# Designing a minibinder for a DUF302 protein

The target is a DUF302 domain-containing protein from Bacteroidota.

Target sequence: MKAKGVTIRKSKYAVKETIDRLQSFIEQHGATTYARINQQEEVNNTGGHLLPLEFILFGNPAAGGPIMKNNPLVALELPLKVIAWEDYNQKVWLAYNEGNYIEERYALPHQQGSPLYLDHVIDMILND

Starting binder sequence: SSKVERLLRKAIRKIKKILDKVPPRYKKAARHLFRSVVKLLKNLVAKAKGDLKKVRRIAKKQGRIFKQDLKPAKAEVREEAAENGGDPDDDDDD

Predicted complex (target, then binder):
């Protein structure tokens, strides 16, 4: 599965634990979790069926504020979001929008330490 | 109630018959889907609190979902095999 501007990573953890690890990490490092949605549960409650899938919305306004000041359209991408899901082969995946994709789409200048780049955070929670 | 339990067991058996006919190549993925659908079926039946009309509707819908979801499950098995150097065309019984 591929999508333009999306990074997909393999997780050795179950979906819930993958997002638990991410949530704990970002909260320990000063971010706020704004929403966490169990999409499987939401779909299953309608009588539909979905394998495990979770969504998390999080950010740090002190870091995101200057970015949105440059271009308020980037608020379509902020706060940041990550999904994790289980496929039919029982493999677990994690996905997020690439920082360079967001910068290019919204004509943002690249900055060292930009909060738009999740790769290091995801490395930390997946590679313990 | 015993009527609810009989309907639930019947629904599971019908889905199991479909699973039993799945070719060996796809059986692992289909069994995973089966367990997931059966878990949902049991949860929804419990929430119906003995309403037999709801139980029958739930059973019918979950049977359709299992059949429908076999297609993407099989496709994912073929995609994984292709990524690992296998032949994605080995089985045309979609």
């Amino acid at each position: 599965m591929k999508a333009k501007g999306v990074t997909i990573r393999k997780s050795k953890y179950a979906v819930k634990e993958t997002i638990d690890r991410l949530q704990s990490f970002i909260e320990q490092h000063g971010a706020t979790t704004y929403a966490r949605i169990n999409q499987q549960e939401e779909v299953n409650n309608t009588g539909g069926h979905l394998l495990p899938l979770e969504f998390i919305l999080f950010g740090n306004p002190a870091a995101g504020g200057p970015i949105m000041k440059n271009n308020p359209l980037v608020a379509l991408e902020l706060p940041l979001k990550v999904i994790a899901w289980e496929d039919y082969n029982q493999k677990v995946w994690l996905a997020y929008n690439e920082g360079n994709y967001i910068e290019e789409r919204y004509a943002l200048p690249h900055q060292q330490g930009s909060p738009l780049y999740l790769d290091h955070v995801i490395d930390m929670i997946l590679n313990d | 109630s015993s009527k609810v339990e009989r309907l639930l067991r019947k629904a599971i058996r019908k889905i199991k018959k479909i699973l039993d006919k799945v070719p060996p190549r796809y059986k692992k993925a289909a069994r995973h889907l089966f367990r997931s659908v059966v878990k949902l079926l049991k949860n929804l039946v419990a929430k119906a609190k003995g309403d037999l009309k709801k139980v029958r509707r739930i059973a019918k819908k979950q049977g359709r979902i299992f059949k429908q979801d076999l297609k993407p499950a099989k496709a994912e098995v073929r995609e994984e095999a292709a990524e690992n150097g296998g032949d994605p065309d080995d089985d045309d019984d979609d």

All structures and outcomes here are computed predictions, and none has been tested in the laboratory.

## Helix 2 and its neighbouring helix

What happens when the binder changes from L to N at position 40?

The mutation is predicted to be strongly beneficial, and this variant becomes the best design so far. Binder L40, on helix 2, rests against target N44 and H49. Asparagine keeps those contacts and adds hydrogen bonds to target N44 and the backbone of G48, although binder D69 loses its bond to H49. A compact amide probably suits this polar pocket better than a hydrocarbon does.

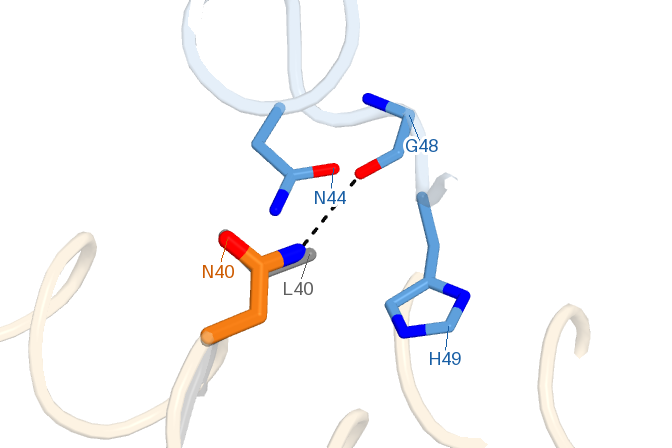
L to N at position 40 beside target N44, G48 and H49, with the old side chain gray, the new one orange and target residues blue. Dashes in these pictures mark polar contacts in a single prediction; the text follows the consensus of the predictions, so the two can differ.

Does R to K at position 9 matter?

It is predicted to be neutral and is not kept. Neither side chain makes lasting contact with the target from this site on helix 1, and the positive charge is preserved.

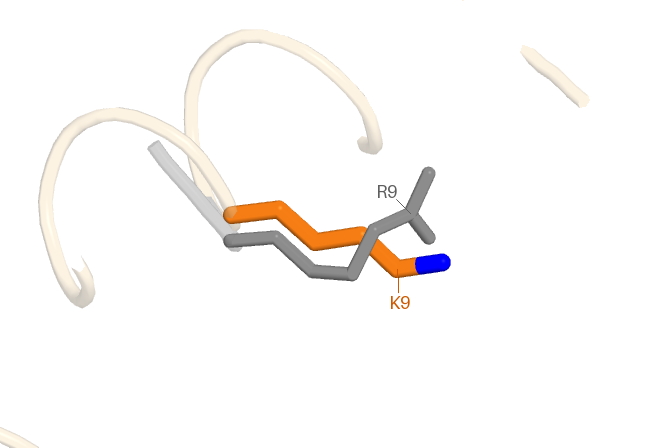
R to K at position 9, with no target residue near enough to draw.

How does L to A at position 33 fare?

The prediction is deleterious, so leucine stays. Binder L33, on helix 2, only grazes target H49 and Y88, whereas alanine settles against Y88. Some contacts appear elsewhere, but binder E76 and E80 stop packing against target D87 and N89, respectively. Leucine may help set how the helices sit on the target.

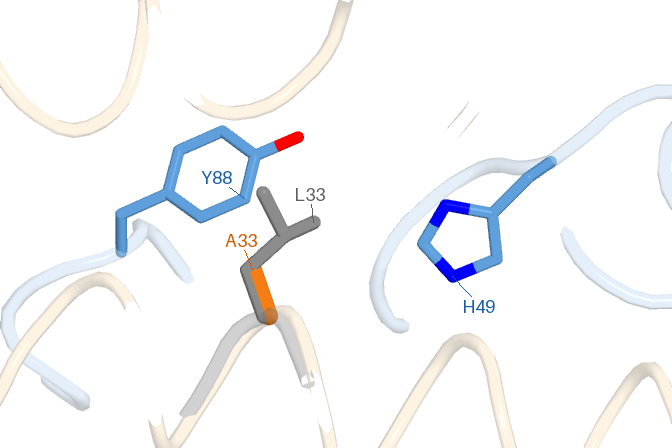
L to A at position 33, near target H49 and Y88.

## Around target Y88 and N89

What comes of G to H at position 63 together with E to S at position 76?

The pair is predicted to be beneficial, and both mutations are carried forward. Both lie on helix 3, where position 63 has no steady target contact before or after. Binder E76 bonds to the backbone of target Y88 but puts a negative charge beside target D87. Serine removes that charge, still lies against Y88 and hydrogen bonds to target N89. This is a plausible source of the gain, though H63 may contribute.

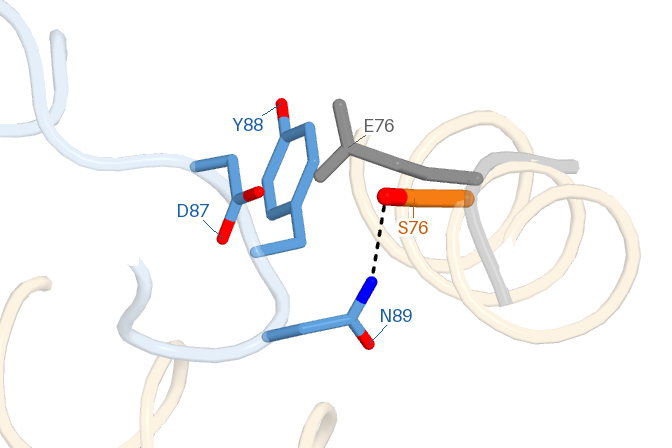
E to S at position 76, with target D87, Y88 and N89.

And A to V at position 29 with Q to A at position 62?

This variant is predicted to be strongly deleterious and is dropped. On helix 2, valine packs against target N89, which alanine only brushes. On helix 3, binder A62 cannot make glutamine's hydrogen bond to the backbone of target G47, and binder S76 also loses a bond to N89. The added packing seems a poor exchange for those bonds.

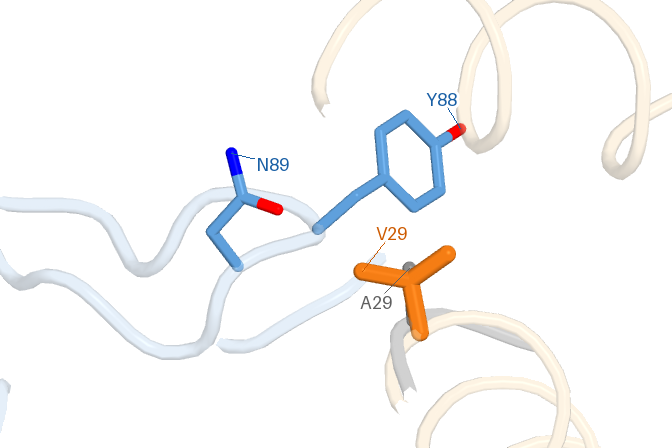
A to V at position 29, beside target Y88 and N89.

What about L to D at position 33 and A to L at position 73?

Together they are predicted to be deleterious, and neither is kept. Binder D33 gains contact with target Y88, and position 73 on helix 3 touches that ring as either alanine or leucine. Bonds form elsewhere, but the backbone of binder S76 loses its bond to target N89. Placing a charge where leucine sat may be costly, although the larger L73 could also be responsible.

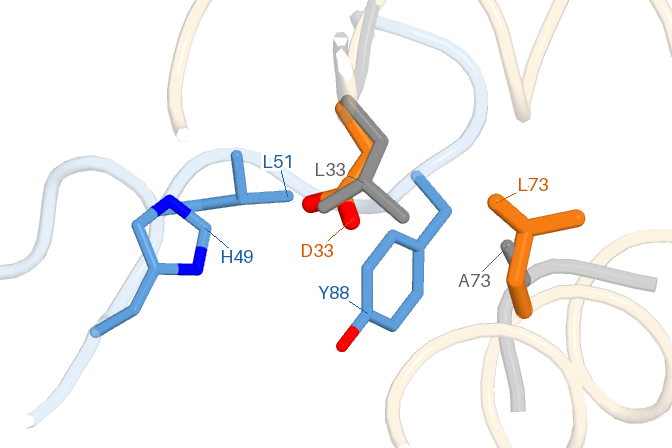
L to D at position 33 and A to L at position 73, with target H49, L51 and Y88.

How does the design respond to D to N at position 69 and S to E at position 76?

A strongly deleterious effect is predicted, so both are discarded. Binder N69, on helix 3, packs against target H49 and bonds to Y88, both of which aspartate hardly reaches. However, E76 again sits near the negative target D87 and gives up serine's bonds to N89. Binder V37 and P72 also lose their packing. The result fits charge repulsion at position 76, without separating the two mutations.

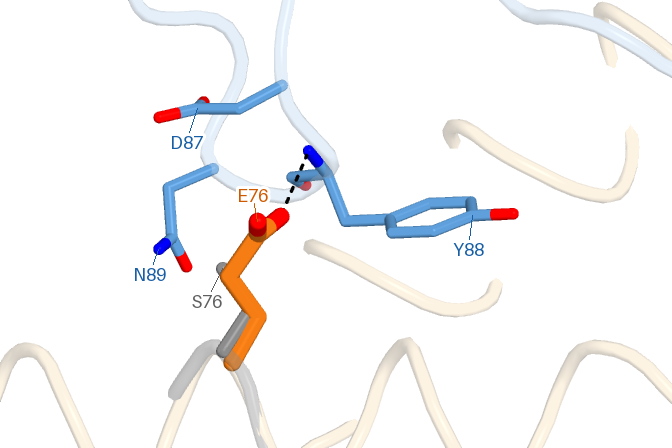
S to E at position 76, near target D87, Y88 and N89.

## The helix 2 face and the target's H49 loop

What follows from S to K at position 36 with S to D at position 76?

The variant is predicted to be strongly deleterious and is set aside. It has no reliable bound arrangement, so its new contacts are unknown. The mutations replace the serines that hydrogen bond to target H49 and N89, respectively. Lysine may crowd H49, and aspartate may be repelled by target D87.

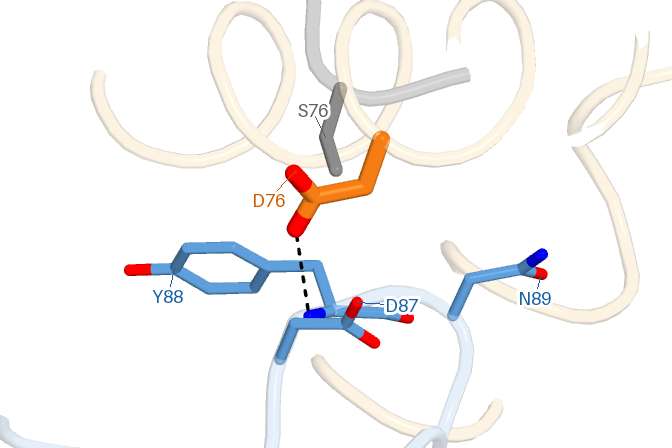
S to D at position 76, with target D87, Y88 and N89.

How do A to M at position 29 and S to P at position 36 turn out?

They are predicted to be strongly deleterious and are not adopted. The binder's placement becomes uncertain. Proline lacks the hydroxyl that binder S36 offers target H49 and tends to disrupt helices, while methionine adds bulk near target Y88 and N89. Either could unsettle the fit.

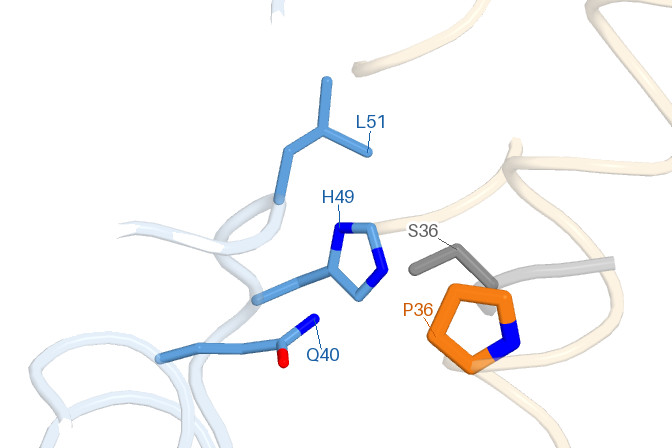
S to P at position 36, near target Q40, H49 and L51.

What is the effect of V to A at position 37 plus K to D at position 47?

The predicted effect is deleterious, and the best design so far stands. Shortening binder V37 leaves little of its packing against target H49, and binder D47 loses lysine's hydrogen bond to target N45. New contacts elsewhere apparently do not make up for these changes to helix 2.

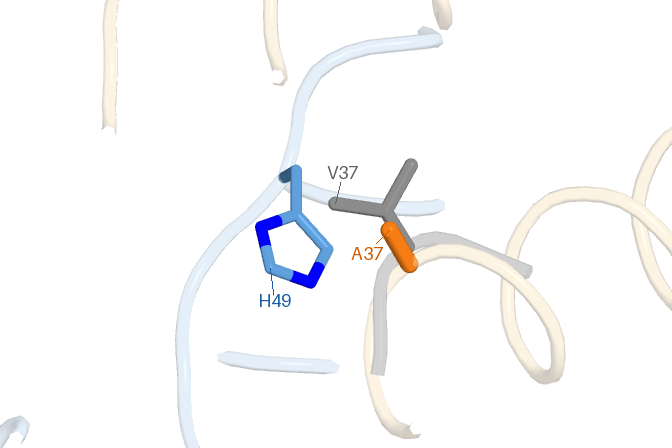
V to A at position 37, beside target H49.

What if the binder takes A to G at position 29 and L to A at position 44?

This pair is predicted to be strongly deleterious and is left behind. No dependable docked structure emerges. Binder A29 only skims target Y88 and N89, and binder L44 only skims target N44 and G47, so direct contacts explain little. Glycine's flexibility and the loss of leucine's bulk might weaken helix 2.

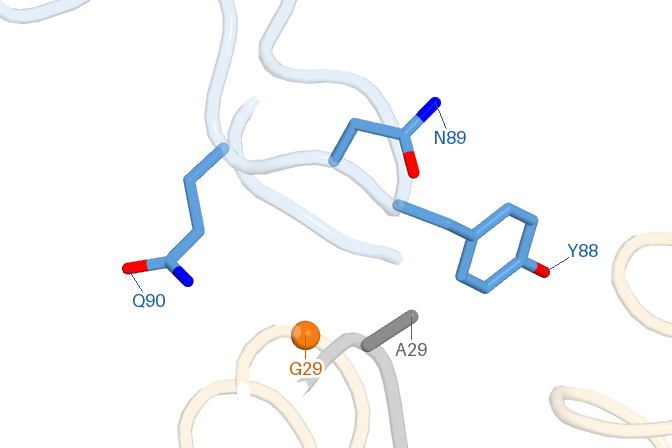
A to G at position 29, with the variant overlaid on the earlier design's pose near target Y88, N89 and Q90.

How does N to H at position 40 compare?

Histidine is predicted to be strongly deleterious, so asparagine remains. Like binder N40, it packs against target N44 and H49 and bonds to the backbone of G48, and it adds a bond to the backbone of N44. These contacts do not explain the loss. Perhaps the ring fits the pocket less comfortably than the smaller amide.

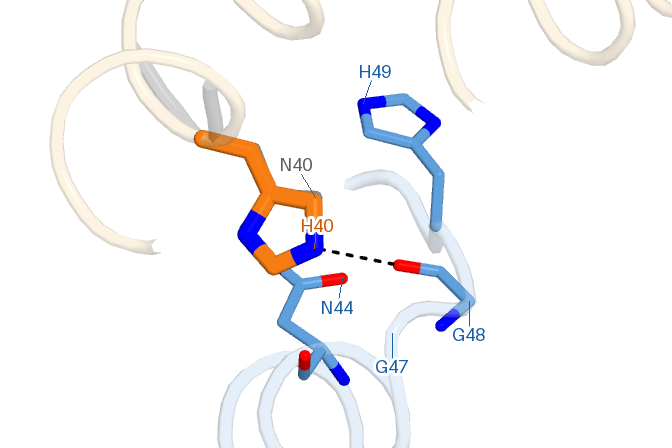
N to H at position 40, among target N44, G47, G48 and H49.

And L to H at position 33 alongside S to H at position 36?

The outcome is predicted to be strongly deleterious, and neither mutation stays. The binder cannot be placed with confidence. Two rings about one helical turn apart may crowd target H49, where the small binder S36 otherwise makes a hydrogen bond.

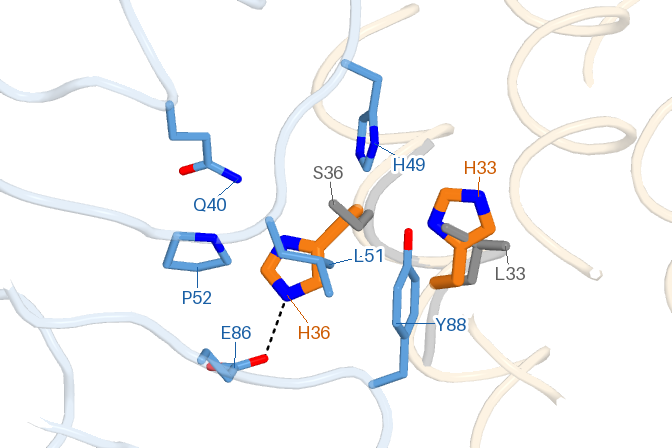
L to H at position 33 and S to H at position 36, near target H49, L51, E86 and Y88.

## Helix 3 between target H49 and K91

What does D to H at position 69 do?

It is predicted to be deleterious and is not retained. Binder D69 scarcely meets target H49 and Y88, while histidine packs against both and bonds to the H49 backbone and to Y88. Meanwhile, binder S76 loses a bond to target N89. The rigid ring may gain its contacts at the expense of the fit farther along the helix.

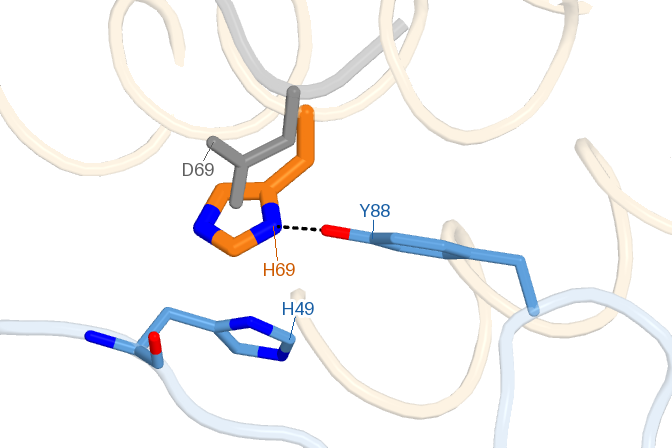
D to H at position 69, with target H49 and Y88.

What about D to Q at position 69 with P to L at position 72?

The combination is predicted to be beneficial and becomes the best design so far. Binder Q69 hydrogen bonds to both the backbone and side chain of target H49 and packs against H49 and Y88. Binder L72 keeps proline's contact with Y88. Elsewhere, binder H32 gains packing against target E86, and binder L44 against target G47. Glutamine's flexible reach and leucine's better fit in a helix could both help, but their shares are unknown.

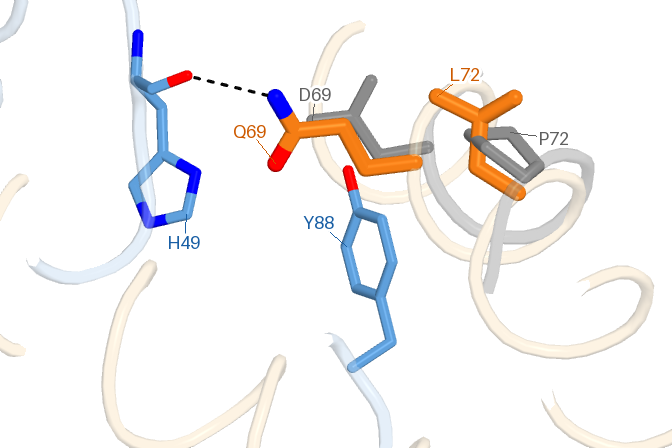
D to Q at position 69 and P to L at position 72, beside target H49 and Y88.

How do L to D at position 44 and E to Y at position 80 fare?

They are predicted to be deleterious, and both are dropped. Binder D44 largely loses leucine's contact with target G47. On helix 3, binder Y80 gives up glutamate's salt bridge to target K91 and most of its contact with N89. Losing that charge pair and packing probably outweighs the hydrogen bonds gained elsewhere.

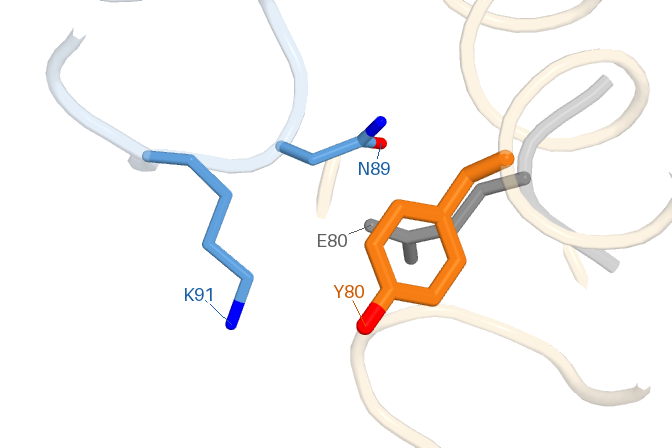
E to Y at position 80, near target N89 and K91.

## The two ends of the helix 2 contact

What results from N to T at position 40 and L to H at position 44?

A strongly deleterious outcome is predicted, so the variant is not kept. Binder T40 bonds to target N44 but loses asparagine's contacts with H49 and the G48 backbone. Binder H44 still touches target G47, and adds packing against N45 and a bond to the N44 backbone. Threonine may be too short to span the pocket, though histidine could share the blame.

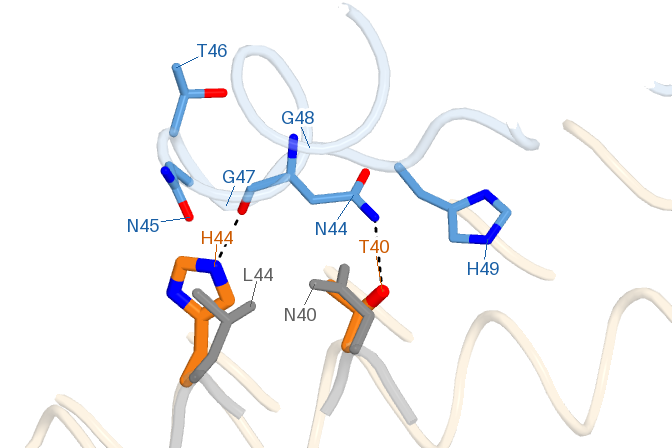
N to T at position 40 and L to H at position 44, along target residues N44 to H49.

How does the binder fare with K to R at position 28 and H to M at position 32?

The pair is predicted to be strongly deleterious and is discarded. Binder R28 bonds to target Q90, which lysine barely reaches. Binder M32 spreads across target L51, E86, D87, Y88 and Q90 but cannot make histidine's hydrogen bond to E86. Binder V37, N40 and Q69 each lose a contact with target H49, suggesting that broader packing here pulls the binder away from that loop.

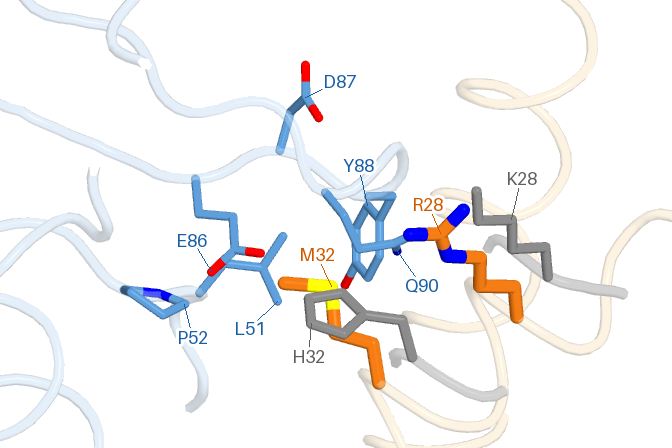
K to R at position 28 and H to M at position 32, near target L51, E86, Y88 and Q90.

## What this target wants from a binder

The best design overall carries L to N at position 40, G to H at position 63, D to Q at position 69, P to L at position 72 and E to S at position 76. It is predicted to be far better than the start, with a confidently modelled interface.

Final binder sequence: SSKVERLLRKAIRKIKKILDKVPPRYKKAARHLFRSVVKNLKNLVAKAKGDLKKVRRIAKKQHRIFKQQLKLAKASVREEAAENGGDPDDDDDD

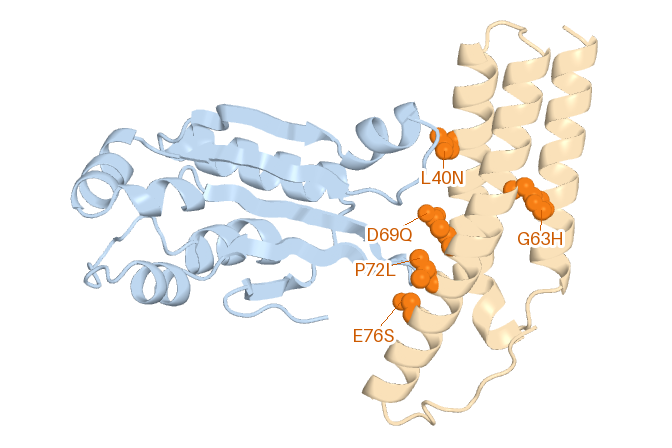
The final complex, with the target pale blue, the binder pale orange and side chains that differ from the start as orange spheres.

Around target H49, the predictions favor polar side chains of suitable length: binder S36, N40 and Q69, supported by nonpolar V37 and I65. Asparagine at position 40 has the clearest support, since it is introduced alone. Along the same stretch of target, binder K47 bonds to N45, Q62 bonds to the G47 backbone, and L44 and K61 pack against G47.

Around target Y88, they favor nonpolar packing from binder L72 and A73, with a small, uncharged hydrogen-bonding residue at position 76 for target N89. Binder H32 supplies a bond to target E86, and acidic E80 pairs with target K91.

The predictions disfavor histidine at binder positions 40 and 69, and alanine in place of L33. Less certainly, because these mutations come in pairs, they argue against acids at position 76, bulk or proline at position 36, and replacing A29. Extra contacts alone are a poor guide, as several variants gain them while losing their hold on target H49 or N89.